The starting design is a 94-residue helical minibinder that rests its third and fourth helices against a largely helical site on its target, a cytosolic protein from Bacillaceae.

Target sequence: MEQFSNEKPVSGLNDLAQLELAVEASQKMTGSSTMSMDPESLSQAQKSIEDARSHLEQVKLTGVDQVFLENQKKLLDQCQHQLNEAKK

Starting binder sequence: SDEIKELIEAIKKVAEAVETMPNPEEIKEIIMKSIEKVKELLKKLGDEEKLEEVDRFERLLKKNDPETIKRLARLFLEALIEILEEALEELESQ

Co-folded model of the target and the binder:
């Protein structure tokens, strides 16, 4: 039992909301940067993906809904793939 | 303060009821209605910080499918209760 899973409900729900927002930001920045191909925009999109993944890993430690987390991971994988394809 | 206490009790009953509800779409709708009532009360109190927090929860609710919301239903309803209990404590400490 490594995971502390009895965090207060408000804190737990805030963690999920913040993760979803970070993933959404990554999606918007990835879409925008791959249209413009501006090097700074591409770099910021990559950083936003890394930031969202860090949020994802921290939320995993709190024992929240595994299905929700897997869906967020899929969205970030898609962002990373799109960014990688644009660089080709 | 009586209005807050009444809403807390109503949401506790919703939390108990959703545990036996089979239809995820009905669960999502009743949680959405609970959020609306909490927002109305927070607007009357002028508590912008808690209102903003509930707005974020509402966004999370609306962006997710009913099956996901059914799995998170207890978390949503308990978070609303906690927000109301905090508002009640702040009001009674004035």

Binder residues Phe57, Leu60, Leu75, Phe76 and Ala79 gather around target Leu13, while the fourth helix also covers target Pro9 and Val10. Salt bridges link binder Arg59 and Lys63 to target Glu24, and binder Arg71 to target Asp65. All structures and effects on binding described here are computed, not measured, and may be mistaken. Each trial mutates the best design so far, called the reference.

The first trial, Leu60Tyr with Leu75Met, lowers predicted affinity sharply. Both leucines contact target Leu13, with Leu60 also reaching target Ala17, Glu20 and Phe68. The variant cannot be placed reliably, perhaps because tyrosine crowds this patch, though either mutation could be responsible.

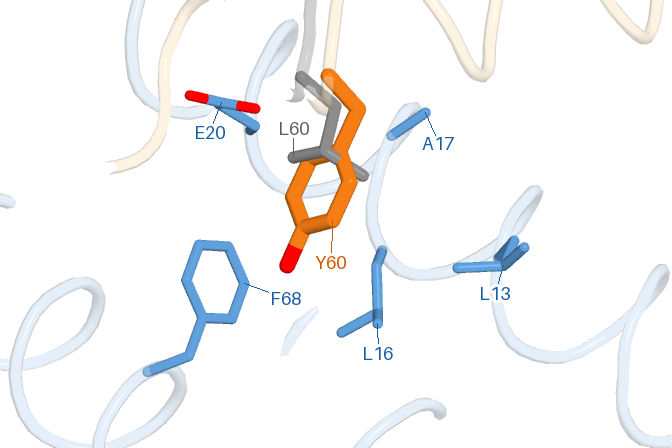
Leu60Tyr beside target Leu13, Ala17, Glu20 and Phe68, with the old side chain gray, the new one orange and target residues blue. Throughout, dashed lines are the polar contacts of just the one model drawn; some don't hold up in repeat predictions, and the text doesn't count them.

Thr68Met with Glu78Asp is predicted to be beneficial. Threonine only grazes target Phe68, whereas methionine packs against target Val67 and Phe68; the shortened acid still meets target Pro9. Added hydrophobic contact is a plausible cause, and both mutations enter the reference.

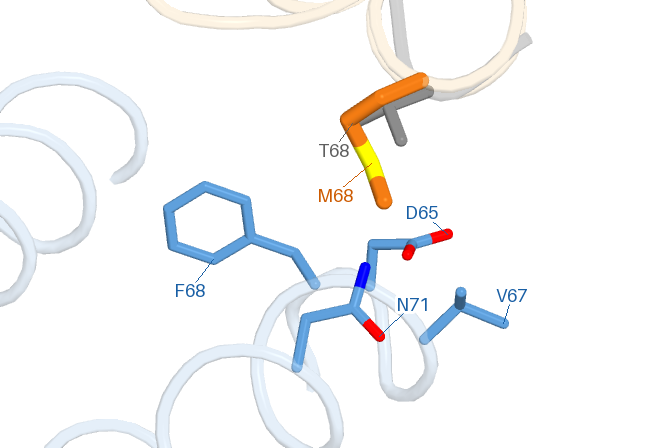
Thr68Met near target Val67 and Phe68.

With Asn64Gln and Glu82Gln, predicted binding is weaker. Asn64 merely brushes target Phe68, while Gln64 packs against it and hydrogen-bonds to target Glu20. Gln82 keeps the glutamate's contacts with target Lys8 and Val10. These local contacts do not explain the decline, although binder Leu72 loses target Leu16.

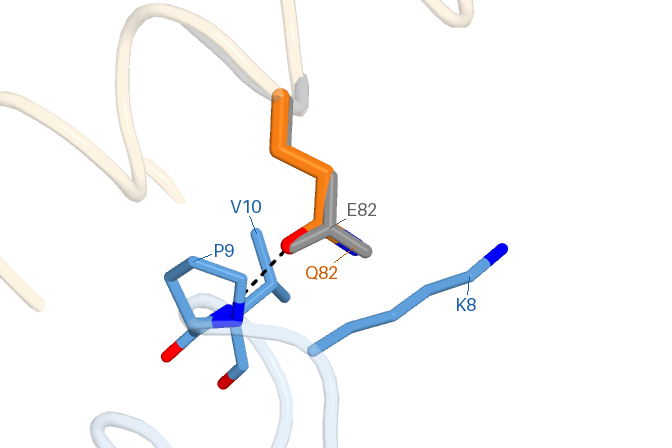
Glu82Gln beside target Lys8, Pro9 and Val10.

Ala79Ser with Glu82Gln makes a far poorer predicted binder. In the reference, Ala79 sits against target Pro9, Val10 and Leu13, and Glu82 hydrogen-bonds to that valine's backbone. No dependable complex emerges for the variant, leaving the cause unresolved.

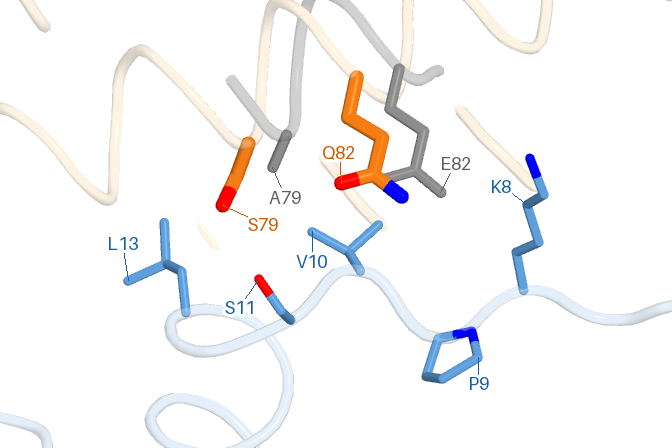
Ala79Ser and Glu82Gln near target Lys8, Pro9, Val10 and Leu13.

Phe57Tyr with Leu75Phe is predicted to be strongly deleterious. Both original side chains lie against target Leu13, and the variant has no reliable binding position. An added hydroxyl or a bulkier ring may fit poorly in this core.

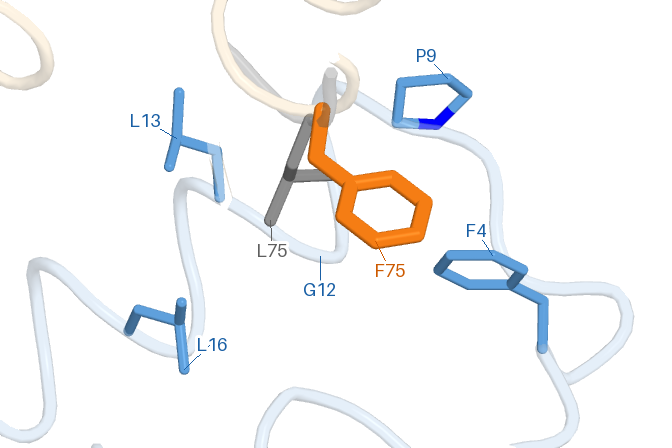
Leu75Phe, overlaid on the reference pose, near target Pro9, Leu13 and Leu16.

After Glu53Asp and Arg56Tyr, predicted affinity falls steeply. Glu53 ordinarily hydrogen-bonds to target Asn14, and Arg56 skims target Asn14 and Ala17. The shorter acid might not reach, or the ring might intrude, but the variant's placement is too uncertain to tell.

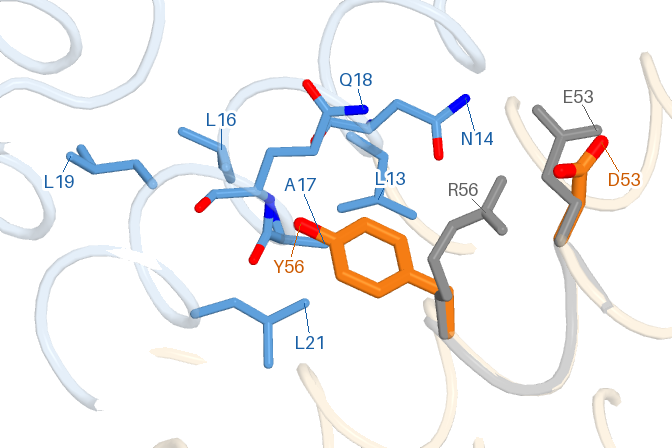
Glu53Asp and Arg56Tyr, overlaid on the reference pose, near target Asn14 and Ala17.

Leu60Phe with Glu82Gln weakens predicted binding. Phenylalanine meets the same target residues as leucine, so its bulk brings no new partner. Gln82 retains the backbone bond to target Val10 but leaves target Lys8, while binder Leu75 gains target Phe4. Neither mutation can be singled out.

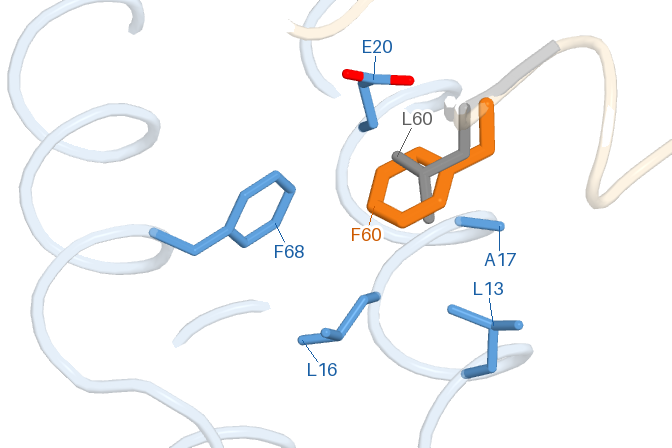
Leu60Phe among target Leu13, Leu16, Ala17, Glu20 and Phe68.

Glu53Gln and Leu60Met yield a much poorer predicted binder. Position 53 loses its hydrogen bond to target Asn14, and position 60 its contact with target Glu20. Binder Leu72 and Ala79 also part from target Leu16 and Leu13, respectively, suggesting a looser core.

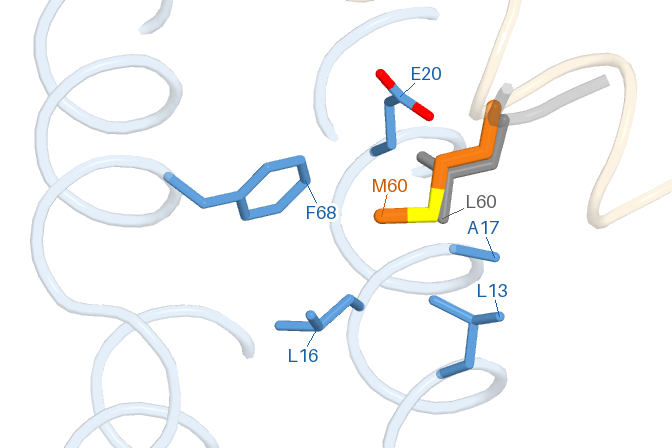
Leu60Met among target Leu13, Leu16, Ala17, Glu20 and Phe68.

With Lys13Glu and Glu53Leu, predicted affinity rises. Binder position 13 has no lasting target contact in either form. Position 53 trades its hydrogen bond to target Asn14 for packing against target Val10, and binder Arg56 settles against target Ala17. Covering the nonpolar valine may outweigh the lost bond. Both mutations are carried forward.

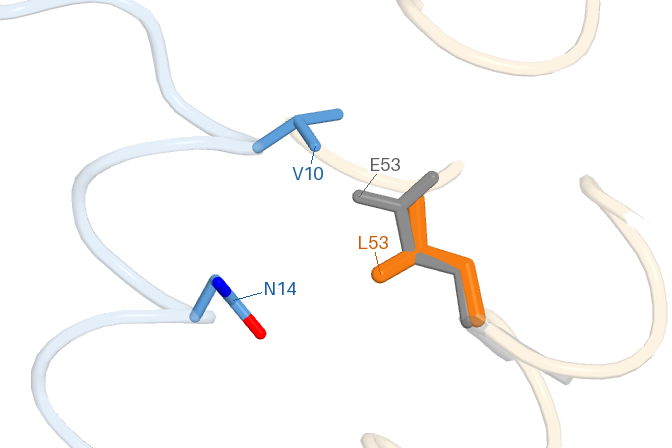
Glu53Leu beside target Val10 and Asn14.

Leu75Ser with Ala79Leu is predicted to be highly deleterious. Both original residues contact target Pro9 and Leu13, and the variant yields no trustworthy arrangement. Serine probably removes useful hydrophobic surface, while leucine may overfill the space alanine occupies.

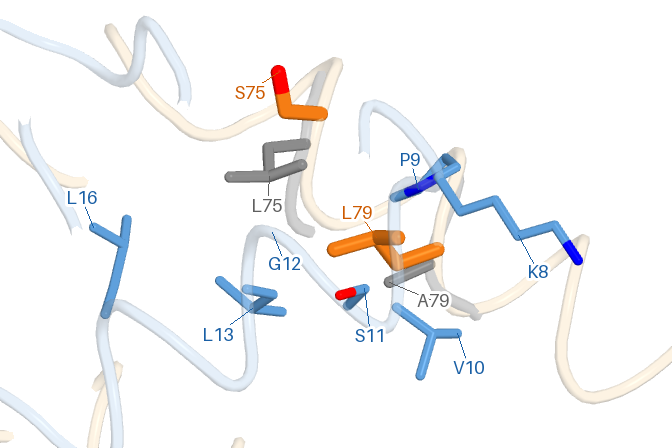
Leu75Ser and Ala79Leu, overlaid on the reference pose, near target Pro9, Val10 and Leu13.

For Asn64Thr with Met68His, predicted binding is much weaker. In this reference Asn64 hydrogen-bonds to target Glu20, a bond threonine lacks. Histidine still meets target Val67 and Phe68, but its polarity may suit them less well. Binder Leu72 loses target Leu16, although binder Lys63 gains a salt bridge to target Glu20.

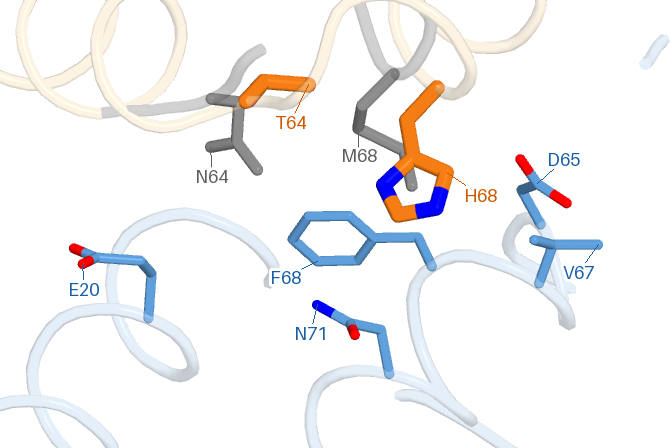
Asn64Thr and Met68His near target Glu20, Val67 and Phe68.

Arg71His with Ile83Leu lowers predicted affinity. Histidine replaces the salt bridge to target Asp65 with a hydrogen bond, and position 83 loses hold of target Val10. Contacts elsewhere are both gained and lost, but these local losses could explain the decline.

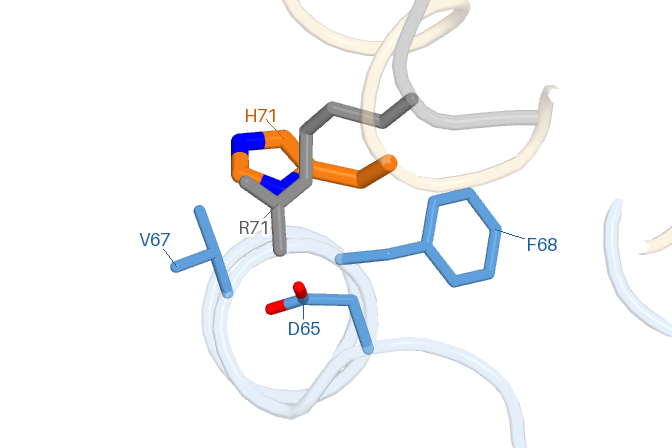
Arg71His beside target Asp65, Val67 and Phe68.

Arg71Leu and Leu75Phe produce a far poorer predicted binder. Leu71 touches target Asp65 and Val67 but cannot form a salt bridge. Position 75 exchanges target Pro9 and Leu13 for target Val64, and binder Leu72 loses target Leu16 and Asp65. Charge pairing and core packing both appear to suffer.

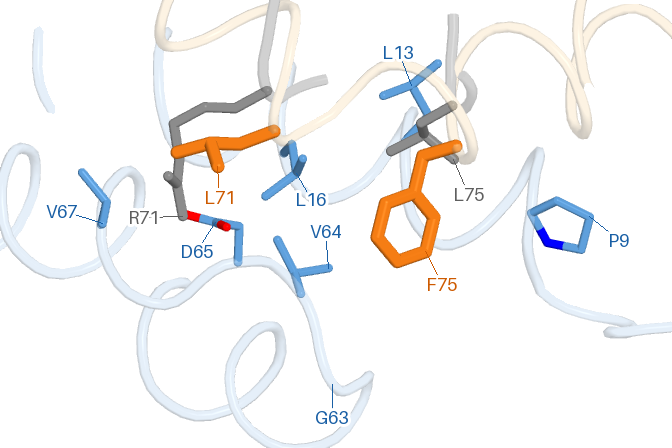
Arg71Leu and Leu75Phe near target Pro9, Leu13, Val64 and Asp65.

With Asn64Val and Ile83Tyr, predicted affinity falls greatly. Valine cannot reproduce the side-chain hydrogen bond to target Glu20, and tyrosine may be too large where isoleucine meets target Val10. These remain inferences, since the variant's position is uncertain.

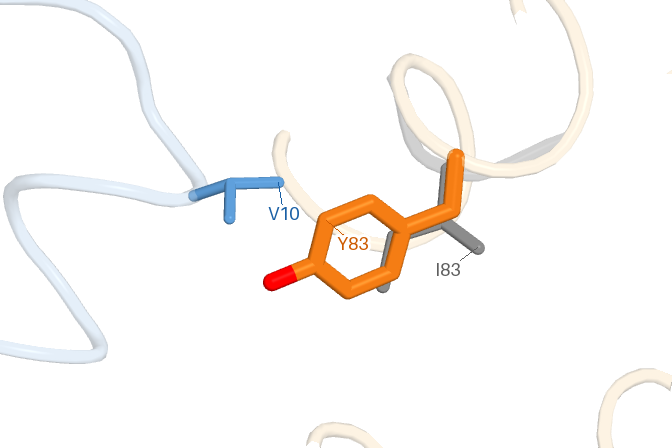
Ile83Tyr, overlaid on the reference pose, beside target Val10.

Asp78Ala with Ala79Ser gives stronger predicted binding and becomes the reference. Position 78 still contacts target Pro9. Ser79 gives up target Leu13 but hydrogen-bonds to the backbone of target Pro9 and Val10 while packing against both, plausibly aiding the fit. The same serine fares badly alongside Glu82Gln in an earlier reference, so its value may depend on context.

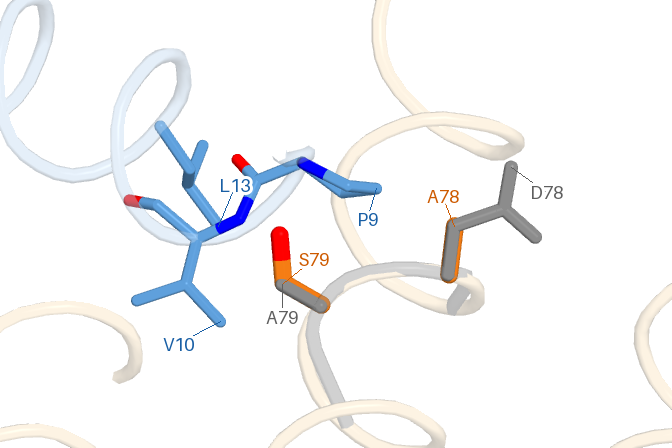
Asp78Ala and Ala79Ser beside target Pro9, Val10 and Leu13.

Asn64Gln with Ala78Glu is predicted to be severely deleterious. In the reference, Asn64 lightly touches target Phe68 and Ala78 rests on target Pro9; the variant finds no convincing placement. Glutamate occupies position 78 in the starting design, so these contacts offer no simple explanation.

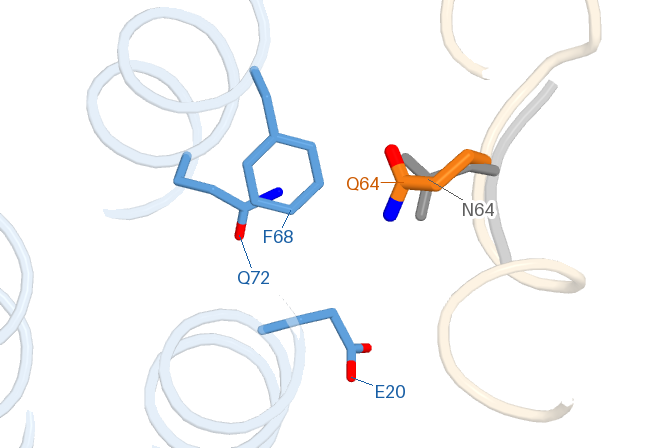
Asn64Gln, overlaid on the reference pose, near target Glu20, Phe68 and Gln72.

Lys43Arg with Glu82Gln is predicted to be neutral, and the reference stands. Neither side chain at position 43 engages the target steadily. Position 82 shifts its packing from target Lys8 to Pro9 while keeping the backbone bond to target Val10, which apparently needs no negative charge.

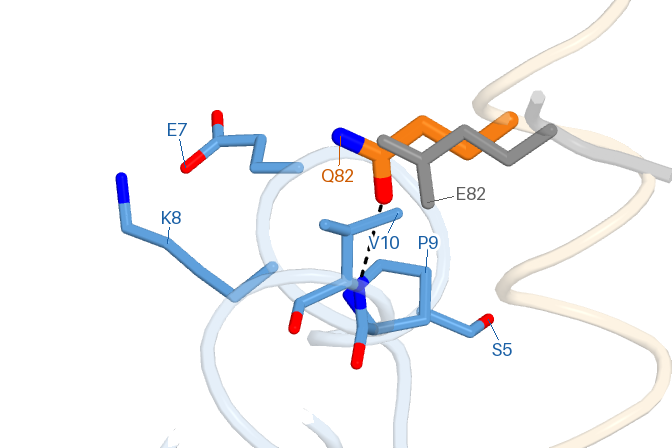
Glu82Gln near target Lys8, Pro9 and Val10.

The best design overall carries Lys13Glu, Glu53Leu, Thr68Met, Glu78Ala (by way of aspartate) and Ala79Ser. It is a far better predicted binder than the starting design, and its interface is modelled with confidence.

Final binder sequence: SDEIKELIEAIKEVAEAVETMPNPEEIKEIIMKSIEKVKELLKKLGDEEKLELVDRFERLLKKNDPEMIKRLARLFLASLIEILEEALEELESQ

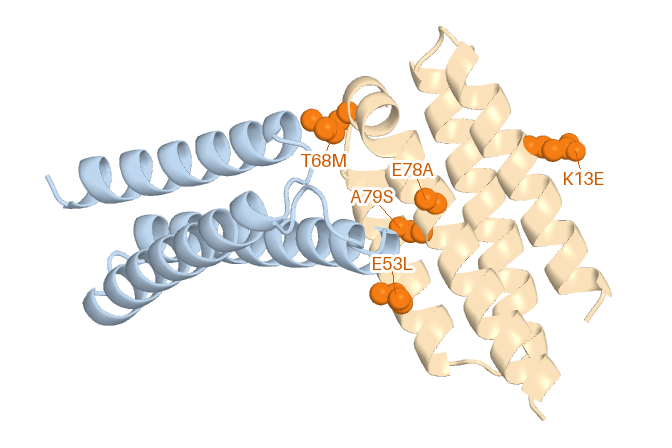
The final complex, with the target pale blue, the binder pale orange and side chains that differ from the start as orange spheres.

Against this target, the predictions favor a closely fitted hydrophobic core, with binder Phe57, Leu60, Leu75 and Phe76 around target Leu13 and binder Leu72 against target Leu16. They favor extending it with nonpolar side chains: binder Leu53 joining Ile83 on target Val10, and binder Met68 on target Val67 and Phe68. Small residues suit binder positions 78 and 79, where serine at the latter can bond to the target backbone. Around the core, the preferred design pairs binder Arg71 with target Asp65 and binder Arg59 and Lys63 with target Glu24, and keeps a hydrogen-bonding side chain at binder position 82 for the target Val10 backbone.

The predictions disfavor variants that replace the leucines at binder positions 60 and 75, put a bulky residue at 79, remove the arginine at 71, or exchange binder Asn64 or Ile83. Because every trial changes a pair of residues, these preferences are firmer for the combinations than for any single mutation.